# Mutating a minibinder against a flavin reductase

The target is a flavin reductase family protein from Actinomycetes, or possibly one domain of it.

Target sequence: MSATGRTTTSATAPPHHDAPGHAPSADFKDAMAALCSPVTVVTARRADGSPCGVTVSAFASLSLDPPMVTIALDRRSSLLPAVRATGRLGVCLLGADDHQLALTFATSGTDRFAAVRWHHENGLPRLSEAPVWLECEATTLVEGGDHVLVLATVRAAGTRQAPTLAYQNRRFGTHQPLPARPVTARS

Starting binder: MSFVERLSPEEMEQLMRFFEEKIREAEEEGLELTEAVLNSLFASALGQFLYENGLFEDGFSYGIAVSEEDFEEAFEVFKERYLRRRQ

Modelled complex:
Amino acid sequence: MSATGRTTTSATAPPHHDAPGHAPSADFKDAMAALCSPVTVVTARRADGSPCGVTVSAFASLSLDPPMVTIALDRRSSLLPAVRATGRLGVCLLGADDHQLALTFATSGTDRFAAVRWHHENGLPRLSEAPVWLECEATTLVEGGDHVLVLATVRAAGTRQAPTLAYQNRRFGTHQPLPARPVTARS
Amino acid sequence: MSFVERLSPEEMEQLMRFFEEKIREAEEEGLELTEAVLNSLFASALGQFLYENGLFEDGFSYGIAVSEEDFEEAFEVFKERYLRRRQ
Repeated sequence: MSATGRTTTSATAPPHHDAPGHAPSADFKDAMAALCSPVTVVTARRADGSPCGVTVSAFASLSLDPPMVTIALDRRSSLLPAVRATGRLGVCLLGADDHQLALTFATSGTDRFAAVRWHHENGLPRLSEAPVWLECEATTLVEGGDHVLVLATVRAAGTRQAPTLAYQNRRFGTHQPLPARPVTARS
Repeated sequence: MSFVERLSPEEMEQLMRFFEEKIREAEEEGLELTEAVLNSLFASALGQFLYENGLFEDGFSYGIAVSEEDFEEAFEVFKERYLRRRQ
């Protein structure tokens, strides 16, 4: 396994290298690593009623009126069939102390909810410990390379005051406000 | 060659320690160690392993770092090792 590379399920896959007219793969990944990103678990209910979820950092606000967000899901994500079938998804913004939840939902498998605290919220799986919850309805799915961009209306939002989890430079962390300048309190 | 077959003996032991740690923590919180619970705990341990060994870079896109087939194969190997050690 290459120290700088990554592995899919195929050890014989060629390294991702420059295509004409595209940025080199390694340069792009380094640039994206520098981006400080939120860490979410996006959830949905499968056709059999069971919960599914996946860790996503490609999350952003989109609109105030109506309230909308964007979520990019890998085309291989097991979440996509559930979202296509129901048009519904939940977004759990993780708290600074919840990095283990991010790790649990980052890998593919058959059951992720059995060892975590969660509950149903209007038929969507909600992680009980996440400080921010968005109940969403997908309005548009757009193909974007190896991902599908989901545009979704936010039907309900809940927030608890807590530091949220961030990911930057390939490390989990949290936001630290800039220090106030040392001046008199009335300045 | 599957993900679990590519692990060195040191990597096998490290991942096993993470798995055992997650199990111990779950027992302290009162969780029953069903198959589903063990599967979820192994997912957490594997994620930690990838993160700490600098292999989580592909997992930055989330959920695809290890195929579902490779995950389930690894889970069976580590579950069986855990059950044997417990005896």

All structures and outcomes here are computed rather than measured, with each effect judged by comparing modelled interfaces.

## Gly63Ile

The binder's loop residue Gly63 makes backbone hydrogen bonds to target Ala106 and Ser108. What does isoleucine do here?

Prediction: Affinity stays about level. Ile63 loses both bonds and only grazes Ala106, suggesting that they are dispensable. The starting design remains the template, the best binder so far, from which each mutant is made.

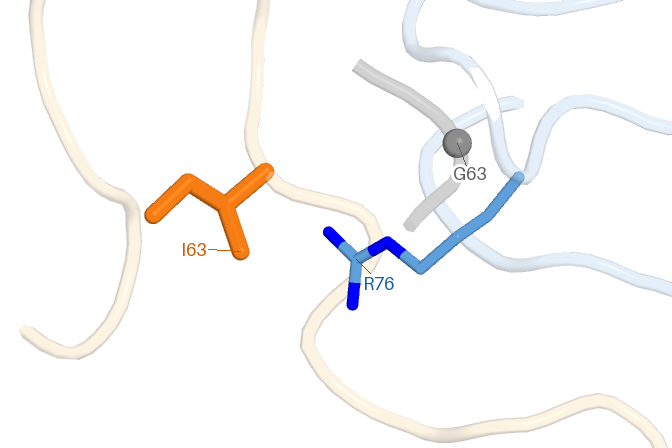
Gly63Ile near target Arg76, with the old binder overlaid on the new pose (old side chain gray, new orange, target blue). Each close-up shows one of several predicted models, with close polar atoms joined by dashes; only those that persist from model to model count as bonds in the text.

## Ser40Trp+Phe71Tyr

Ser40, in binder helix 2, hydrogen-bonds to the backbone of target Arg112 and Ala115. Binder Phe71 rests on target Gly109 and Arg112. How do larger side chains fare?

Prediction: The pair is predicted to be harmless, and the template stays. Trp40 lies against target Thr104, Arg112 and Ala115, while Tyr71 retains Arg112. New packing may offset the lost hydrogen bonds.

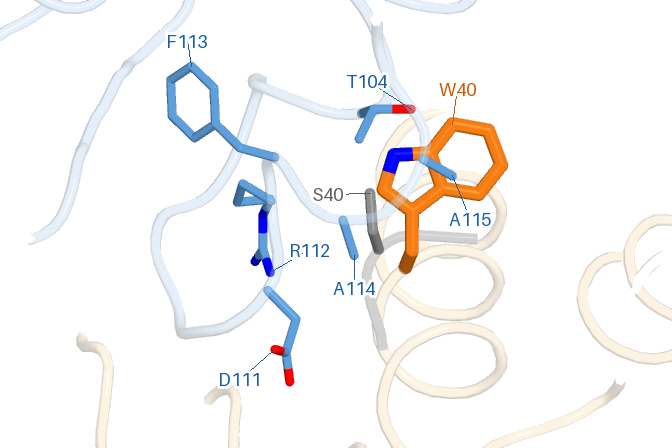
Ser40Trp with target Thr104, Arg112 and Ala115.

## Ser44Gly

Ser44, in binder helix 2, hydrogen-bonds to target Gln100. What follows from removing its side chain?

Prediction: This mutant is predicted to bind better and becomes the template. Gly44 skims target Leu103 and Thr104, while binder Gln48 now meets Leu103 and binder Ile64 reaches target Ser77. These gains may outweigh the lost bond.

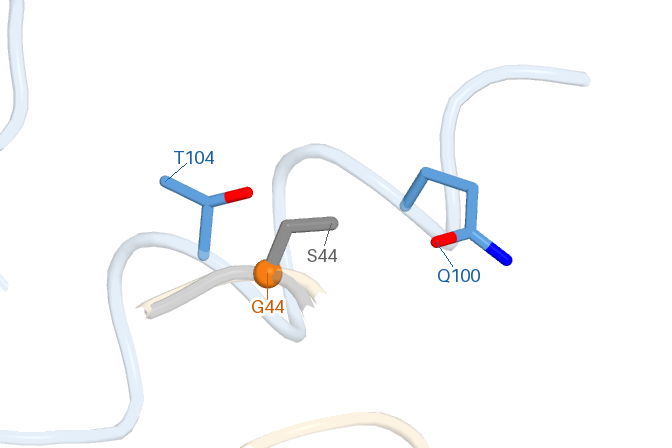
Ser44Gly with target Gln100 and Thr104.

## Val37Phe+Gly63Tyr

Binder Val37, in helix 2, contacts target Ala114, and binder Gly63 now only brushes target Ala106 and Thr107. What if both become aromatic?

Prediction: Predicted affinity decreases, so neither is kept. Phe37 covers target Ala114 and Ala115, and Tyr63 meets Ala106, but binder Leu31 loses Ala115. The rings may disturb existing packing, though neither can be singled out.

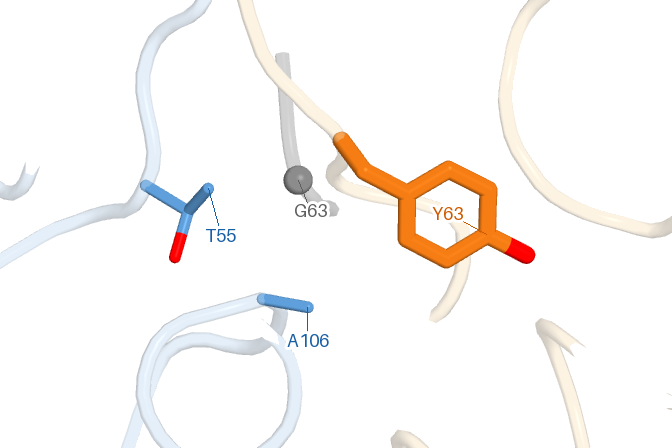
Gly63Tyr with target Thr55 and Ala106.

## Leu46Gln

Leu46, in binder helix 2, leans on target Thr107. Does a polar replacement matter?

Prediction: Little change in affinity is expected, and the template stands. Gln46 hardly reaches Thr107. Contacts come and go elsewhere, perhaps cancelling out, with a salt bridge from binder Asp58 to target Arg170 among the gains.

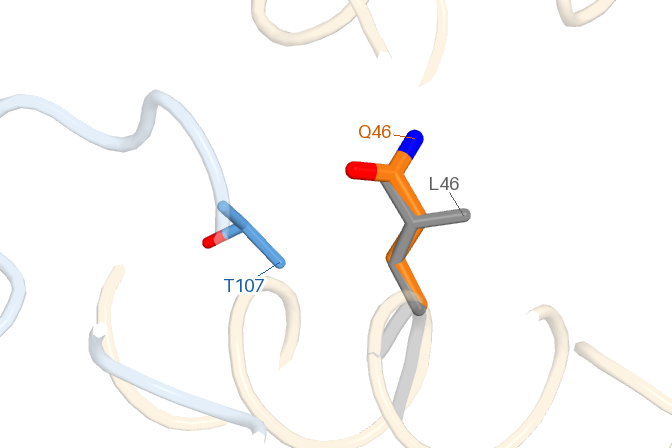
Leu46Gln with target Thr107.

## Met12Arg

Met12, in binder helix 1, has no lasting contact with the target. What does a positive charge bring?

Prediction: The mutation is predicted to be neutral and is left behind. Arg12 makes no stable contact either, probably because it lies outside the interface.

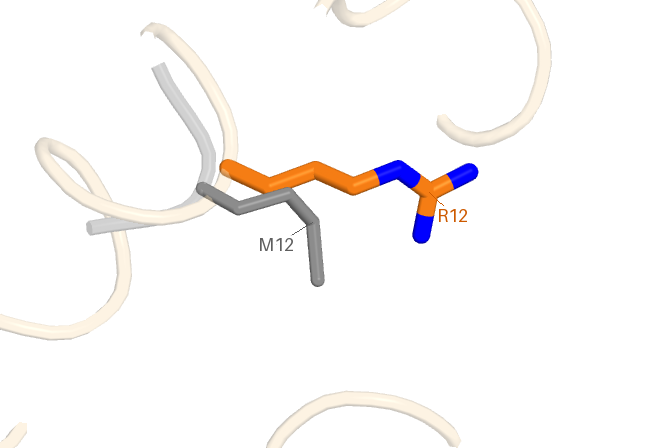
Met12Arg, with no target residue close enough to draw.

## Tyr51Glu+Phe71Asp

Tyr51, in binder helix 2, sits against target Leu103, Arg171 and Phe172, hydrogen-bonding to the last two. Phe71, in binder helix 4, contacts target Gly109 and Arg112. With arginines nearby, how do acids compare with rings?

Prediction: The pair is expected to reduce affinity and is dropped. Glu51 hydrogen-bonds to target His99 but loses Arg171 and the bond to the Phe172 backbone. Asp71 bonds to target Thr107 and forms a salt bridge with Arg112. These polar contacts apparently cannot replace what one or both rings supply.

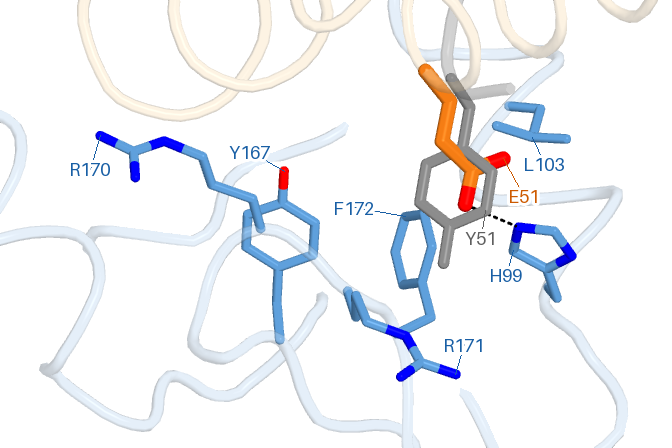
Tyr51Glu with target His99, Leu103, Arg171 and Phe172.

## Leu46Val+Glu57Asp

Binder Leu46 contacts target Thr107, while Glu57, in binder helix 3, lightly touches target Lys29 and Arg170. What comes of shortening both?

Prediction: Predicted affinity holds steady, as does the template. Val46 grazes Thr107, and Asp57 grazes target Tyr167 and Arg170. Length seems to matter little at either position here.

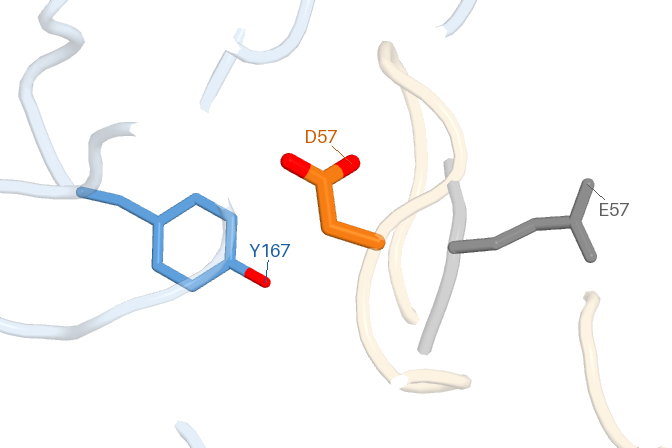
Glu57Asp near target Tyr167, with the old binder overlaid on the new pose.

## Ser61Ile

Ser61, in binder helix 3, nestles against target Ser57 and Ala58. How does a branched hydrophobic residue do?

Prediction: This mutant is predicted to bind about equally well and is not adopted. Ile61 exchanges that packing for a backbone hydrogen bond to Ser57, seemingly an even trade.

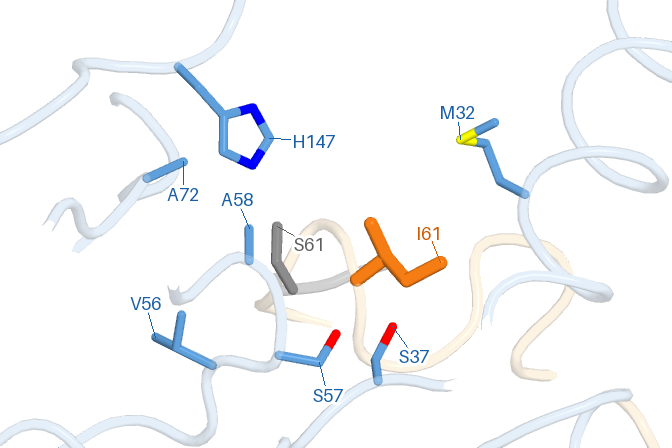
Ser61Ile with target Met32, Ser57 and Ala58.

## Gly59Ala+Ser61Lys

In binder helix 3, Gly59 makes a backbone hydrogen bond to target Ser57, and binder Ser61 touches target Ser57 and Ala58. What happens with an added methyl group and a long, charged side chain?

Prediction: Predicted affinity increases, making this the new template. The binder shifts, Ala59 brushes target Ala106, and Lys61 bonds to the backbone of target Met32 while lying along target Tyr167. Binder Phe60 gains target Val39 and Val56, and binder Tyr62 gains target Phe28, although binder Ile64 loses its packing. Better seating of these rings may explain the gain, which cannot be assigned to either mutation alone.

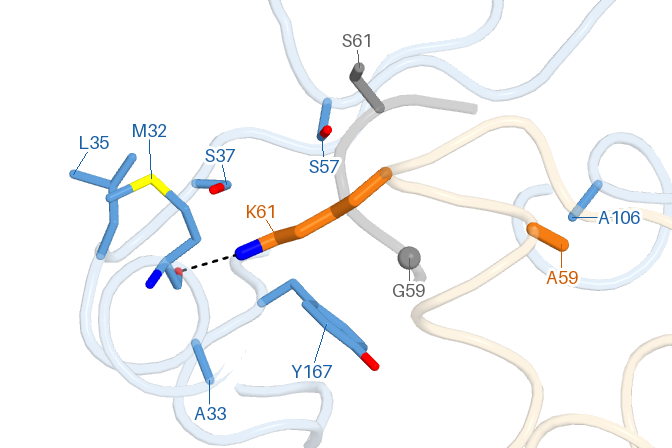
Gly59Ala+Ser61Lys with target Met32, Ser57, Ala106 and Tyr167.

## Lys22Gln+Leu55Glu

Lys22, in binder helix 1, hydrogen-bonds to target Gln100, whereas Leu55, in binder helix 3, has no regular partner. Does making the binder more negative change anything?

Prediction: No real effect on affinity is expected, so the template remains. Gln22 just reaches Gln100, and Glu55 skims the target's N-terminal residues. The lysine's bond appears to contribute little.

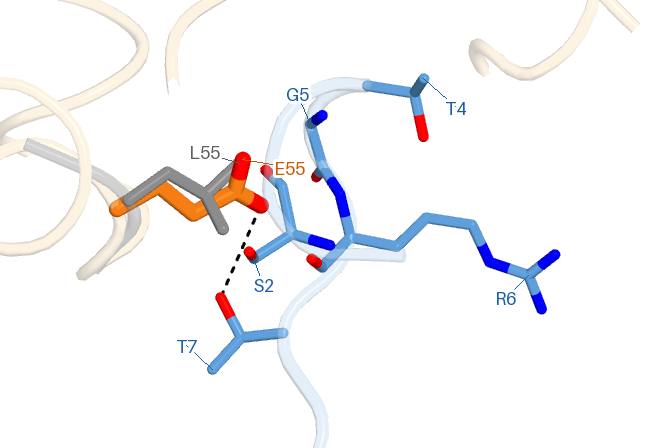
Leu55Glu with target Ser2, Thr4 and Arg6.

## Phe60Leu

Binder Phe60 fills a patch formed by target Val39, Thr55, Val56, Ser57 and Tyr167. How does leucine compare?

Prediction: The swap is predicted to be harmless but is not carried forward. Leu60 keeps all those partners except Val39, suggesting that hydrophobic bulk matters more than aromaticity.

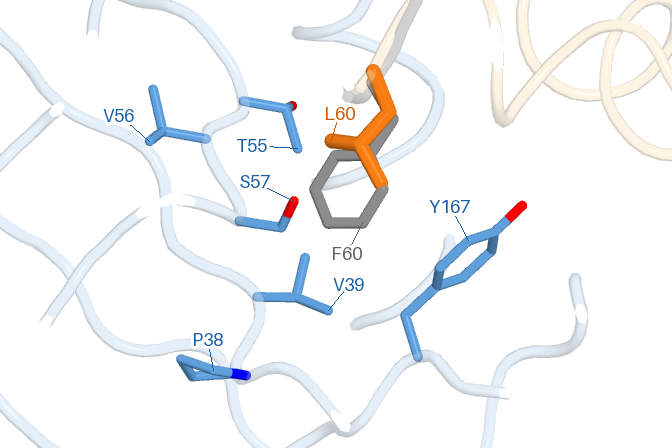
Phe60Leu with target Val39, Val56 and Tyr167.

## Ser40Arg+Ala59Leu

Binder Ser40 bonds to the backbone of target Arg112 and Ala115, while binder Ala59 lightly touches target Ala106. What if both grow?

Prediction: This mutant is predicted to bind far worse and is discarded. Arg40 bonds to the backbone of target Ala114 instead, and Leu59 presses on Ala106. Binder Val37 and Leu41 lose their hold on Ala114 and Ala115, so the added bulk may pry helix 2 away.

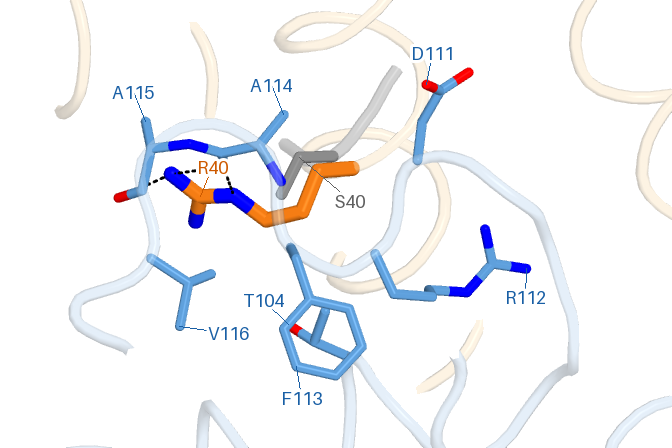
Ser40Arg with target Thr104, Arg112, Ala114 and Val116.

## Glu25Arg+Gly44Asn

Glu25, in binder helix 1, has no consistent target contact, and binder Gly44 skims target Leu103 and Thr104. What do a charge reversal and a new amide do?

Prediction: Predicted affinity is essentially unchanged, and the template is retained. Arg25 finds no partner. Asn44 hydrogen-bonds to target Gln100 and Thr104, but binder Gln48 loses Leu103, which may cancel the benefit.

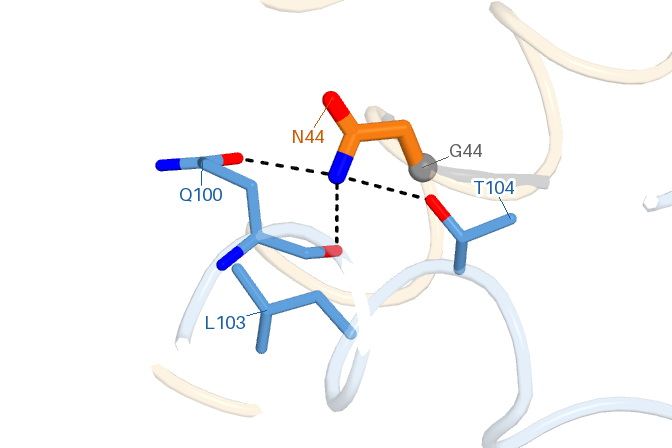
Gly44Asn with target Gln100, Leu103 and Thr104.

## Ile64Asn

The binder's loop residue Ile64 now makes only glancing contact with target Lys29 and Arg76. How does a polar residue fare between them?

Prediction: Binding is expected to be similar, so isoleucine stays. Asn64 hydrogen-bonds to Arg76, perhaps gaining little over bonding to water.

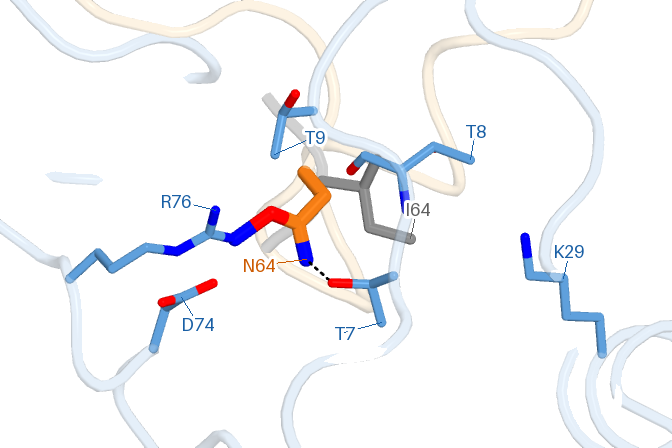
Ile64Asn with target Lys29, Asp74 and Arg76.

## Lys61Ile+Ile64Phe

Binder Lys61 engages target Met32 and Tyr167, while binder Ile64 grazes target Lys29 and Arg76. What does more hydrophobic surface do?

Prediction: The pair is predicted to be harmful and is set aside. Phe64 finds target Val54, Ala106 and Thr107, but Ile61 only brushes target Ser57 and His147. Losing lysine's contacts is a plausible cause, since the earlier, neutral Ser61Ile had no lysine to lose. Phe64 may also contribute.

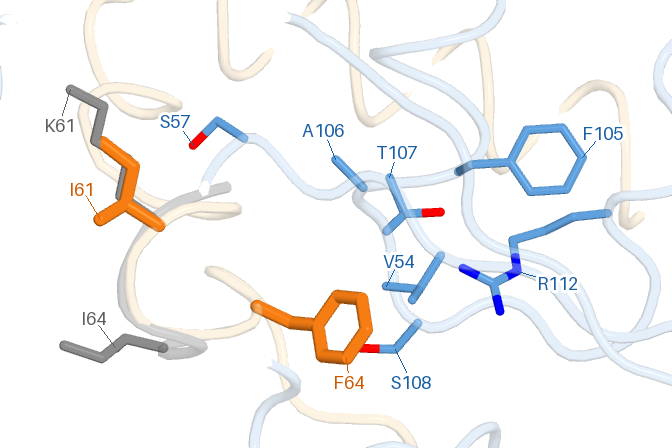
Lys61Ile+Ile64Phe with target Val54, Ser57, Ala106 and Thr107.

## Ala59Leu

Binder Ala59 sits at the edge of target Ala106. What does leucine do here on its own?

Prediction: It is expected to reduce affinity, so alanine stays. Leu59 has no stable target contact, binder Glu57 loses its salt bridge to target Arg170, and binder Phe60 loses target Val39 and Val56. Leucine probably unseats helix 3. The larger fall with Ser40Arg+Ala59Leu suggests that arginine adds harm there.

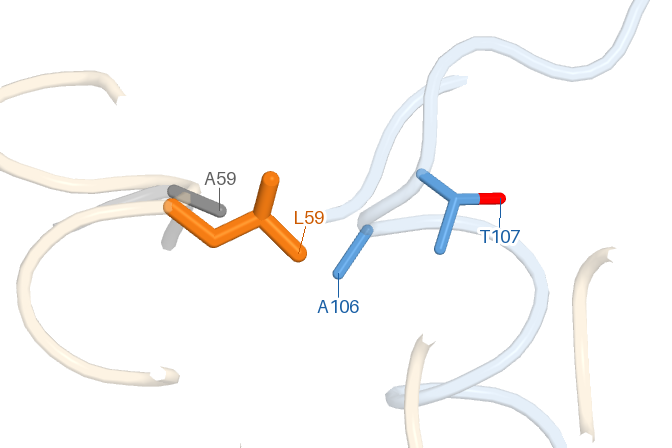
Ala59Leu with target Ala106 and Thr107.

## Ser44Gly+Gly59Ala+Ser61Lys

The best design carries these three mutations. It is predicted to bind far better than the start, with a confidently modelled interface.

Final binder: MSFVERLSPEEMEQLMRFFEEKIREAEEEGLELTEAVLNSLFAGALGQFLYENGLFEDAFKYGIAVSEEDFEEAFEVFKERYLRRRQ

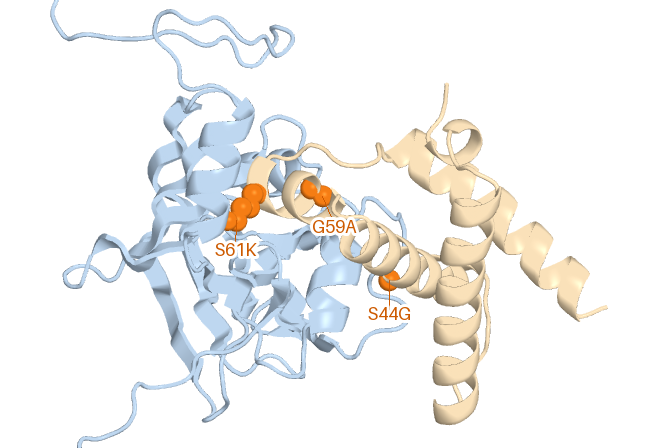
The final complex, with the target pale blue, the binder pale orange and the changed side chains as orange spheres.

What does this target want from a binder? In the models, helices 2 and 3 carry most of the interface. Along helix 2, the predictions favor keeping Ser40 against the target's Arg112–Ala115 loop and Tyr51 against target Leu103, Arg171 and Phe172. Glycine is preferred to serine at binder position 44, with asparagine apparently tolerated.

In binder helix 3, they favor a small alanine at 59 together with lysine at 61, which reaches target Met32 and Tyr167, and a hydrophobic phenylalanine or leucine at 60. In helix 4, an aromatic ring at 71 is the safer choice.

The predictions disfavor leucine at 59, especially with arginine at 40, as well as the pairs Tyr51Glu+Phe71Asp, Val37Phe+Gly63Tyr and Lys61Ile+Ile64Phe. Each pair makes new contacts, so a mutation is best judged also by what it and its neighbors give up.